# Fitting a minibinder to an HPt domain

Our target is an HPt domain-containing protein from the cyanobacterial family Leptolyngbyaceae. The site we are looking at is mostly helical, a hydrophobic patch bordered by charged residues and a short loop.

Here is the target: MLKSHVPTSSDFDWRQLNQLAGEDPDFATELLTIFLADADASLSRIEDAIAAQNSQSIADIAHSLRGASANVGAKALAAVACQLEQAASQDRLSGALKLLQQLHLHCQNVHRQLKLRLSNRL

And here is our starting 91-residue minibinder: SRVARVRRDFEYRGFSVVIAIRISADGKVTMLLSAIHDDGDSIPPSKLNGPFDEDVEVDPDDEDAVEAYVDRVVEFARELVDDYLAEKAAQ

Predicted starting complex, target first:
């Protein structure tokens, strides 16, 4: 077993994604694929903004990532993005790299699940 | 099935733009838009509220109405890129 998903099953709300996609599994897969491409770009932009100590950019990017994550059911991503947004809005960046690492972990988990889902459809 | 699903992928001013649209049998639209620049920059996705057509019902069996709606979303995506680049240039 590559991993235990019971403790991390709250990372993603598949029911919410399926409802957003109108119970259309192909469309749900497409929405998640598009979301992950945007999330990956956002994480790269957050990393650059942290290096520049640009609190406003961090907060803006985190806000958008939070909204997109919540919409597709990526609850763990949305929660960490919310923490980063709040910290950056208060100009408190001392934990930002740790929060970014958590964002990367949750994104990698969603990427892995998407890859498995696509493989099973073949 | 009376569901319409449309995807558009195109390049615009250095951005790779992807639009995914689903129109349910009752005419409700779900849309996701992505715009990522070749240098890794990105425009935050417009989602859920369908930027300006949230209240419009589209008959998924009316091919002309679907294409007209998709064309409007494509134009909206181009405007988002244009506005983003204009704002970036003003800074």
């Amino acid at each position: 077993m590559l991993k235990s998903h019971v403790p991390t099953s709250s990372d993603f709300d598949w029911r919410q994604l399926n409802q957003l996609a109108g119970e259309d599994p192909d469309f749900a897969t497409e929405l998640l694929t598009i979301f992950l491409a945007d999330a990956d770009a956002s994480l790269s932009r957050i990393e650059d903004a942290i290096a520049a100590q640009n609190s406003q950019s961090i907060a803006d990017i985190a806000h958008s990532l939070r909204g997109a994550s919540a919409n597709v059911g990526a609850k763990a991503l949305a929660a960490v993005a919310c923490q980063l947004e709040q910290a950056a809005s208060q100009d408190r960046l001392s934990g930002a790299l740790k929060l970014l690492q958590q964002l990367h972990l949750h994104c990698q988990n969603v990427h892995r699940q998407l890859k498995l889902r696509l493989s099973n459809r073949l | 099935s009376r569901v319409a699903r449309v995807r558009r992928d195109f390049e615009y001013r250095g951005f790779s733009v992807v639009i995914a649209i689903r129109i349910s049998a009752d005419g409700k639209v779900t849309m996701l838009l992505s715009a990522i620049h070749d240098d890794g920059d990105s425009i935050p996705p417009s989602k859920l509220n369908g930027p300006f057509d949230e209240d419009v019902e589209v008959d998924p069996d009316d091919e002309d109405a679907v294409e007209a709606y998709v064309d409007r979303v494509v134009e909206f995506a181009r405007e988002l890129v244009d506005d983003y680049l204009a704002e970036k240039a003003a800074q």

Every structure and every effect on binding here is computed, not measured. We compare each mutant with the current lead, initially this starting design. Edited residues always belong to the binder, and the residues they touch belong to the target.

## 1. Positions 22, 36 and 41

We begin with Arg22Met, Ile36Gly and Asp41Asn. Arg22 forms a salt bridge with target Asp24, hydrogen-bonds to the backbone of Ala21 and Gly22, and rests on Phe27. Ile36 covers Ala37 and Ala41, while Asp41 pairs with Arg45.

Grafting these edits on greatly loosens the predicted grip. No reliable pose emerges, plausibly because two charge pairs and a hydrophobic contact go at once.

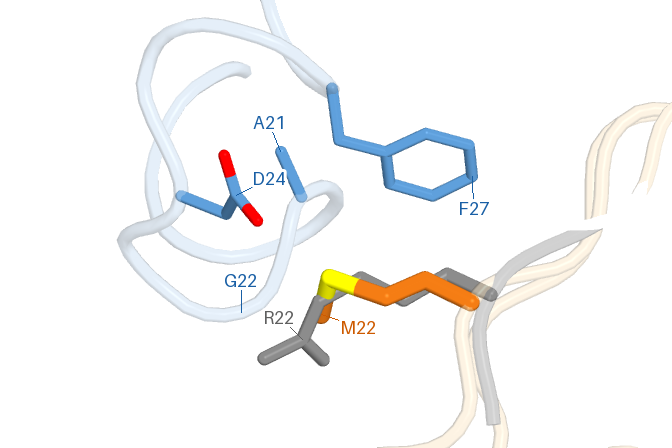
Arg22Met near target Ala21, Gly22, Asp24 and Phe27, with the old side chain gray, the new one orange and the target blue. These views use one predicted model apiece and draw its polar contacts as dashes; the text goes by what most predictions agree on, which may be fewer bonds.

## 2. Positions 16, 32 and 45

Now look at Ser16Glu, Leu32Met and Pro45Ser. Ser16 has no stable partner, Leu32 lies against target Leu31 and Ile34, and Pro45 grazes Asp38 and Ala68.

The prediction is much stronger binding, so this becomes the current lead. Met32 keeps leucine's partners, and Ser45 hydrogen-bonds to Asp38, which proline cannot do. That may help, although binder Ser34 loses its own bond to Asp38.

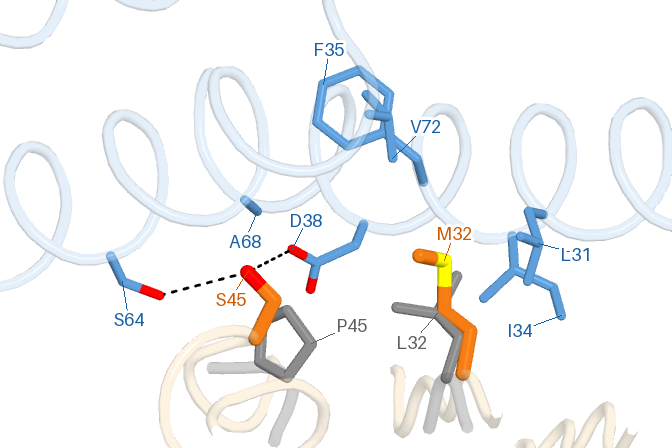
Leu32Met and Pro45Ser near target Leu31, Ile34 and Asp38.

## 3. Positions 36, 41 and 45

Suppose we apply Ile36Leu, Asp41Ala and Ser45Ala, where the old residues engage the target's Ala37 and Ala41, Arg45, and Asp38, respectively.

Expected binding goes down. Leu36 only brushes the target, neither new alanine finds a partner, and binder Ser42 lets go of Arg45. The lost polar contacts are a likely cost.

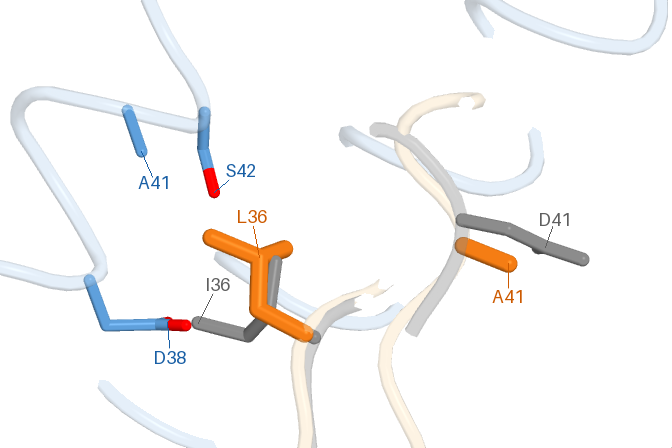
Ile36Leu and Asp41Ala near target Asp38, Ala41 and Ser42, with the old binder overlaid on the new pose.

## 4. Positions 20 and 22

Next come Ala20Phe and Arg22Ile. Both old residues touch target Phe27, and Arg22 also pairs with Asp24.

The modelled grip is far looser, with no trustworthy pose. Isoleucine cannot supply the charge, and phenylalanine may crowd a spot that fits alanine.

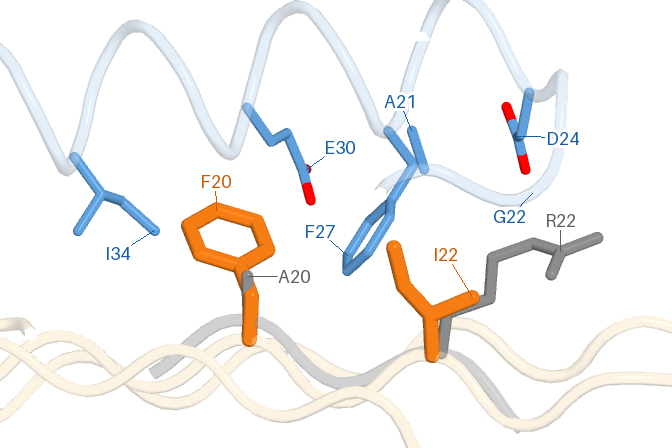
Arg22Ile and Ala20Phe near target Asp24, Phe27 and Glu30, with the mutant overlaid on the earlier pose.

## 5. Positions 36, 45 and 46

Consider Ile36Asn, Ser45Phe and Ser46Leu. Ile36 covers the two target alanines, while the serines hydrogen-bond to Asp38 and Ser64, respectively.

The prediction is reduced binding. The pose shifts and Asn36 bonds to Asp38 and Arg45, but Phe45 and Leu46 find no lasting partners. Binder Asp41 and Ser42 both release Arg45, probably outweighing the gains.

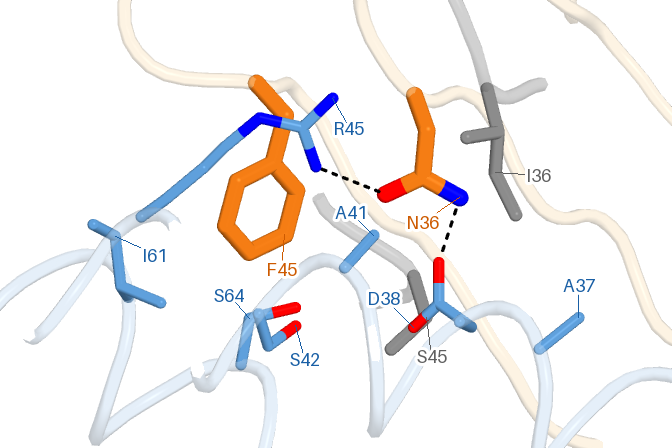
Ile36Asn and Ser45Phe near target Asp38, Arg45 and Ser64.

## 6. Positions 34 and 46

What about Ser34Ala and Ser46Asp? Ser34 now just skims target Ile34, and Ser46 hydrogen-bonds to Ser64.

Computed binding falls. Yet Ala34 skims the same residue, and Asp46 keeps the bond and adds packing, so the contacts don't explain it.

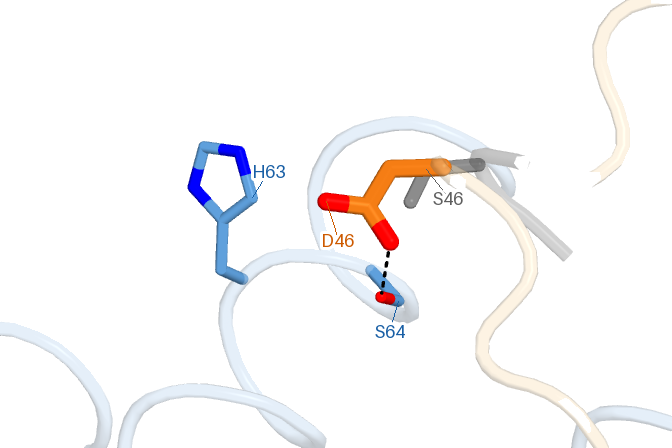
Ser46Asp beside target His63 and Ser64.

## 7. Positions 18, 26 and 57

This mutant carries Val18Ser, Asp26Glu and Glu57Leu. Only Val18 has a steady partner, target Ile34.

The predicted grip improves, and we have a new lead. Ser18 still touches Ile34, and binder Arg7 now joins it, perhaps because serine leaves more room. The other two positions stay out of contact.

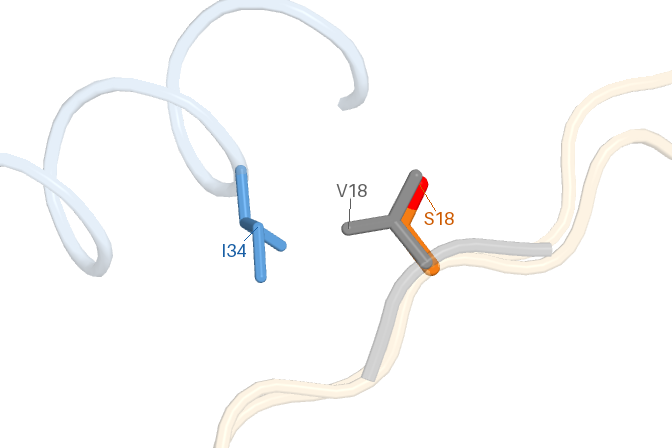
Val18Ser beside target Ile34.

## 8. Positions 7, 22, 32 and 46

Now take Arg7Tyr, Arg22Val, Met32Phe and Ser46Tyr. The arginines pair with target Glu30 and Asp24, respectively. Met32 touches Leu31, Ile34, Phe35 and Val72, and the Ser46 backbone bonds to Ser64.

The prediction is much weaker binding, without a dependable pose. Losing two salt bridges while adding three bulky rings could account for that.

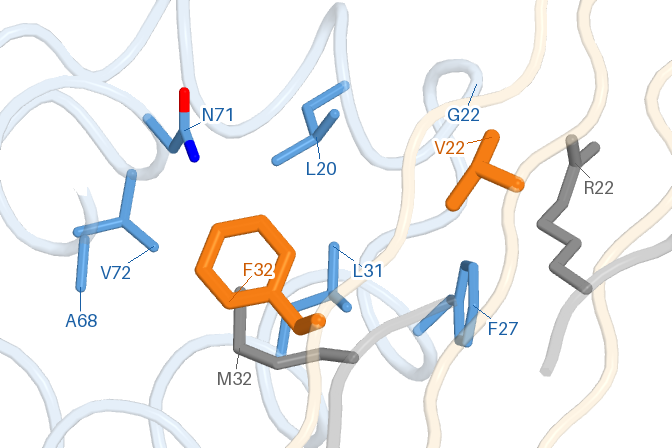
Met32Phe and Arg22Val near target Gly22, Phe27, Leu31 and Val72.

## 9. Positions 46 and 76

Suppose we apply Ser46Asn and Phe76Arg. Ser46 bonds through its backbone to target Ser64, and Phe76, on the binder's helix, has no steady partner.

Expected binding goes up, making this the current lead. Asn46 only grazes Ser64, Arg76 makes no lasting contact, and binder Ala20 leaves Phe27. Nothing there explains the gain.

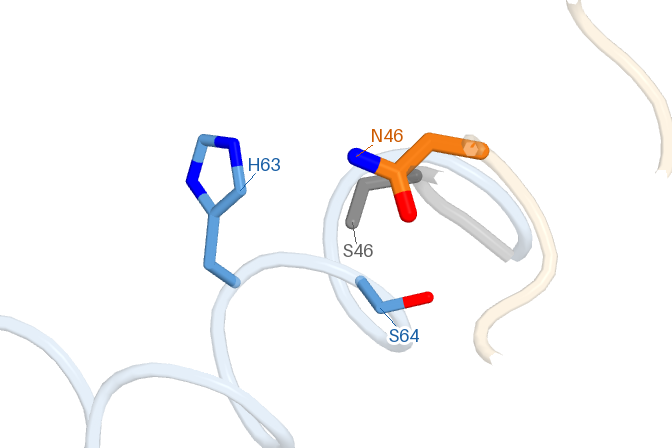
Ser46Asn beside target His63 and Ser64.

## 10. Positions 28, 30, 34 and 46

Here we have Lys28Glu, Thr30Val, Ser34Ala and Asn46Glu. Lys28 has no stable partner, and Thr30 rests on target Phe27. Ser34 brushes Ile34 and Asp38, and Asn46 brushes Ser64.

The modelled grip loosens. Val30 additionally reaches Leu20, and binder Ser45 gains a bond to the Ser64 backbone, so the contacts leave the cause open.

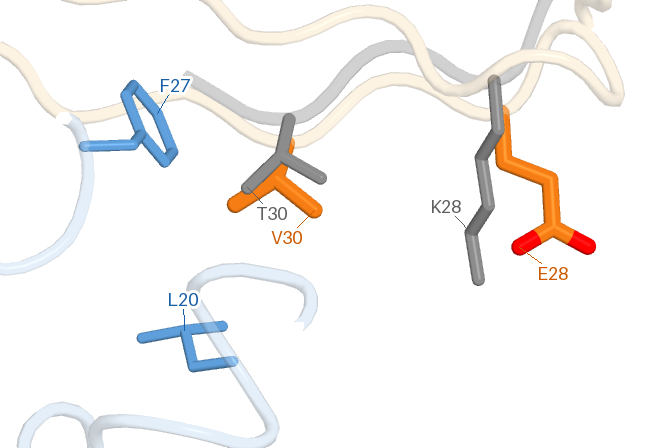
Thr30Val and Lys28Glu near target Leu20 and Phe27.

## 11. Positions 30 and 39

Look now at Thr30Val with Asp39Pro. Thr30 sits on target Phe27, while Asp39 is a loop residue with no regular contact.

The prediction is reduced binding, although Val30 again reaches Leu20. Both Val30 mutants fall behind, hinting that threonine's hydroxyl is useful, but neither isolates that edit.

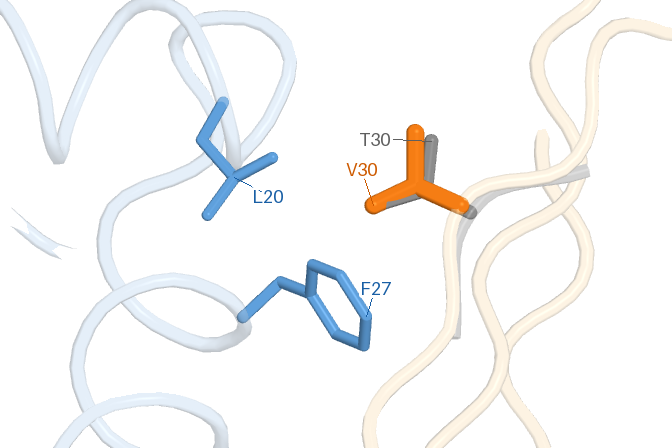
Thr30Val beside target Leu20 and Phe27.

## 12. Positions 3, 20 and 41

What happens with Val3Leu, Ala20Pro and Asp41Glu? Val3 grazes target Asp24, Ala20 lightly touches Phe27, Glu30 and Ile34, and Asp41 pairs with Arg45.

Computed binding drops sharply. Pro20 packs more closely, but proline can disrupt a strand. Glu41 keeps the charge yet loses the salt bridge, and binder Ser42 loses a bond to Arg45, suggesting that side-chain length matters here.

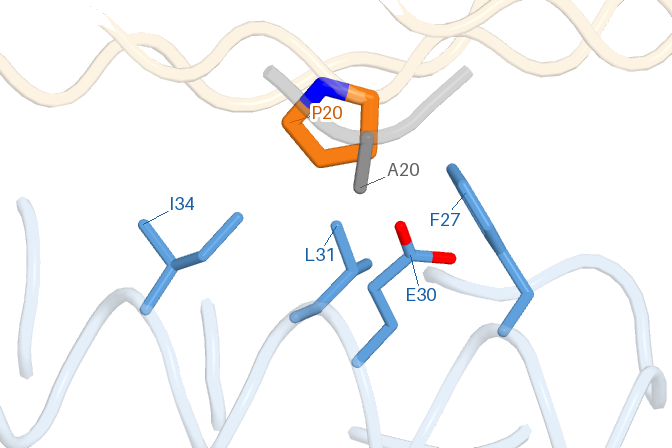
Ala20Pro near target Phe27, Glu30, Leu31 and Ile34.

## 13. Positions 5 and 32

Next are Arg5Met and Met32Phe. Arg5 pairs with target Asp24, and Met32 lies against Leu31, Ile34 and Phe35.

The predicted grip is far weaker. Met5 trades the salt bridge for contact with Phe27, while Phe32 keeps methionine's partners. The missing charge or the rigid ring could be responsible.

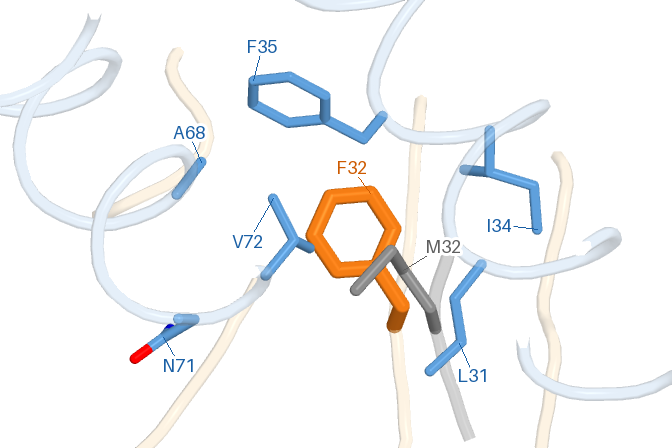
Met32Phe near target Leu31, Ile34 and Phe35.

## 14. Positions 5 and 34

Consider Arg5Tyr and Ser34Val. Arg5 again starts out paired with target Asp24, and Ser34 skims Ile34 and Asp38.

The prediction is greatly reduced binding. Tyr5 hydrogen-bonds to Asp24 and touches Phe27, and Val34 presses on Ile34 and Asp38. A neutral bond may be a poor substitute for the salt bridge, and valine may shield the aspartate from water.

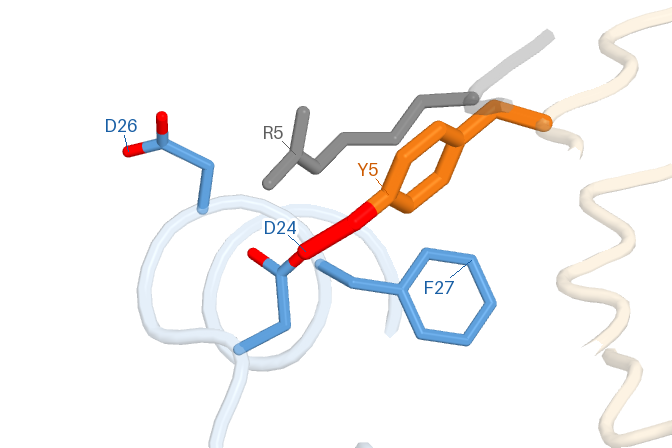
Arg5Tyr near target Asp24, Asp26 and Phe27.

## 15. Positions 40 and 84

Suppose we apply Gly40Glu and Tyr84His. Both old residues brush target Arg45, and Gly40 also brushes Ala41.

Expected binding goes far down. Neither replacement holds a contact, and binder Ser45 loses a backbone bond to Ser64. The loop may need glycine's flexibility, though such small contact changes hardly explain the drop.

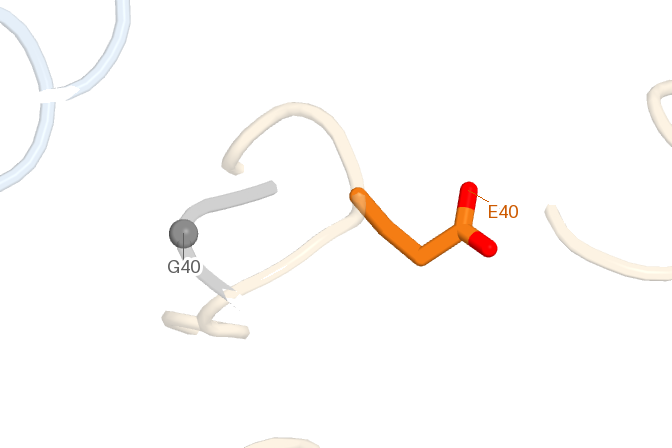
Gly40Glu, with the old binder overlaid on the new pose and no target residue near enough to draw.

## 16. Positions 32 and 42

Now we make Met32Tyr and Ser42Asp. Met32 occupies the target's hydrophobic patch, and Ser42 hydrogen-bonds to Arg45.

The modelled grip loosens greatly. Tyr32 gains Leu20 and Val72 but leaves Phe35. Asp42 bonds to Ser64 and pairs with Arg45, while binder Asp41 loses that salt bridge and Ile36 leaves both alanines. The new contacts seem to displace better ones.

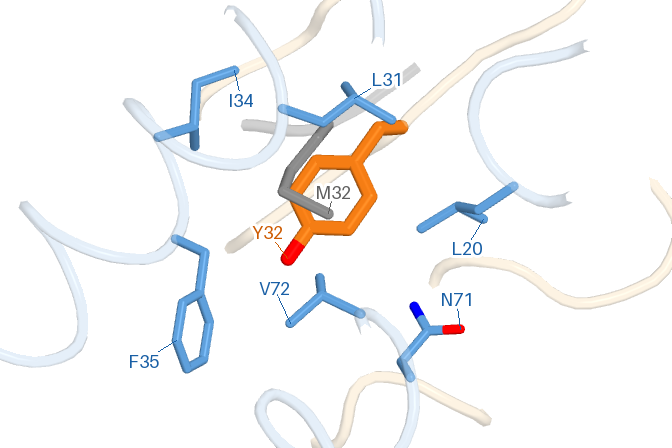
Met32Tyr near target Leu20, Leu31, Ile34, Phe35 and Val72.

## 17. Positions 3, 36, 41 and 44

Take Val3Asp, Ile36Val, Asp41Ile and Pro44Lys. Val3 and Pro44 graze target Asp24 and Ser64, respectively. Ile36 covers Ala37 and Ala41, and Asp41 pairs with Arg45.

The prediction is much weaker binding. Lys44 packs against Ser64, but Val36 misses Ala37 and Ile41 cannot form a salt bridge. Binder Arg22 also releases Asp24, so both ends probably suffer, even though Arg5 picks up Glu30.

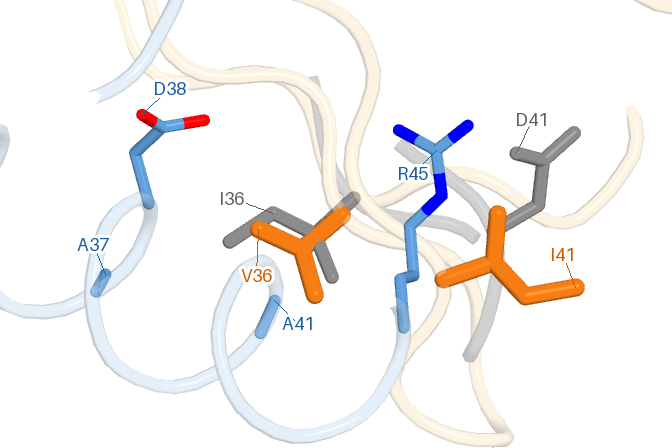
Ile36Val and Asp41Ile near target Ala37, Asp38, Ala41 and Arg45.

## 18. Positions 31, 33, 43 and 50

What about Met31Lys, Leu33Ile, Ile43Val and Gly50Pro? The first three old residues lightly touch target Phe27, Ile34 and Asp38, respectively, and Gly50 has no steady partner.

Computed binding goes up, and this mutant takes the lead. Lys31 loses its light contact, while binder Ala20 settles back onto Phe27. The edits may steady the binder's own shape, but the contacts say little.

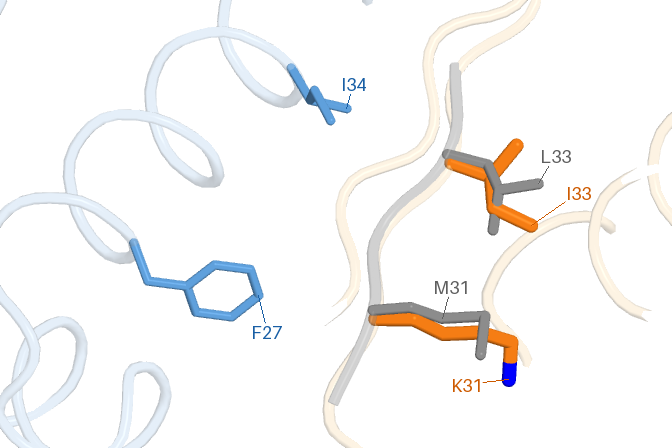
Leu33Ile and Met31Lys near target Phe27 and Ile34.

## What this target wants

That mutant is our best overall. It carries the edits from mutants 2, 7, 9 and 18, and is predicted to bind far better than the start, with a confidently modelled interface.

Its sequence is: SRVARVRRDFEYRGFEVSIAIRISAEGKVTKMISAIHDDGDSVPSNKLNPPFDEDVLVDPDDEDAVEAYVDRVVERARELVDDYLAEKAAQ

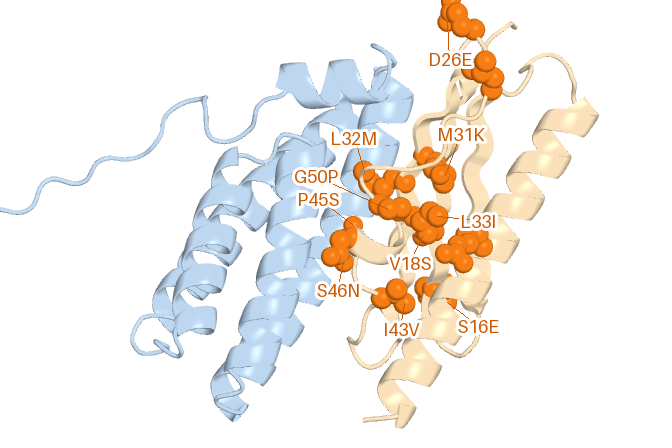
The final complex, with the target pale blue, the binder pale orange and side chains that differ from the start as orange spheres.

Since edits always come in groups, our advice rests on patterns. The predictions favor charge pairing at both ends of the site. Binder Arg5 and Arg22 meet target Asp24, and Arg7 meets Glu30. At the other end, binder Asp41 and Ser42 hold target Arg45.

In between, they favor modest side chains on the binder's strands: Met32 against target Leu31, Ile34 and Phe35, and Ile36 over Ala37 and Ala41. Small Ser18 sits on target Ile34, with Ala20 and Thr30 on Phe27. In the loop, polar Ser45 and Asn46 offer their backbones to target Ser64.

The predictions argue against aromatic rings at binder position 32, bulk or proline at 20, and replacing those arginines, Ile36 or Asp41. Above all, avoid buying extra packing at the price of an existing salt bridge.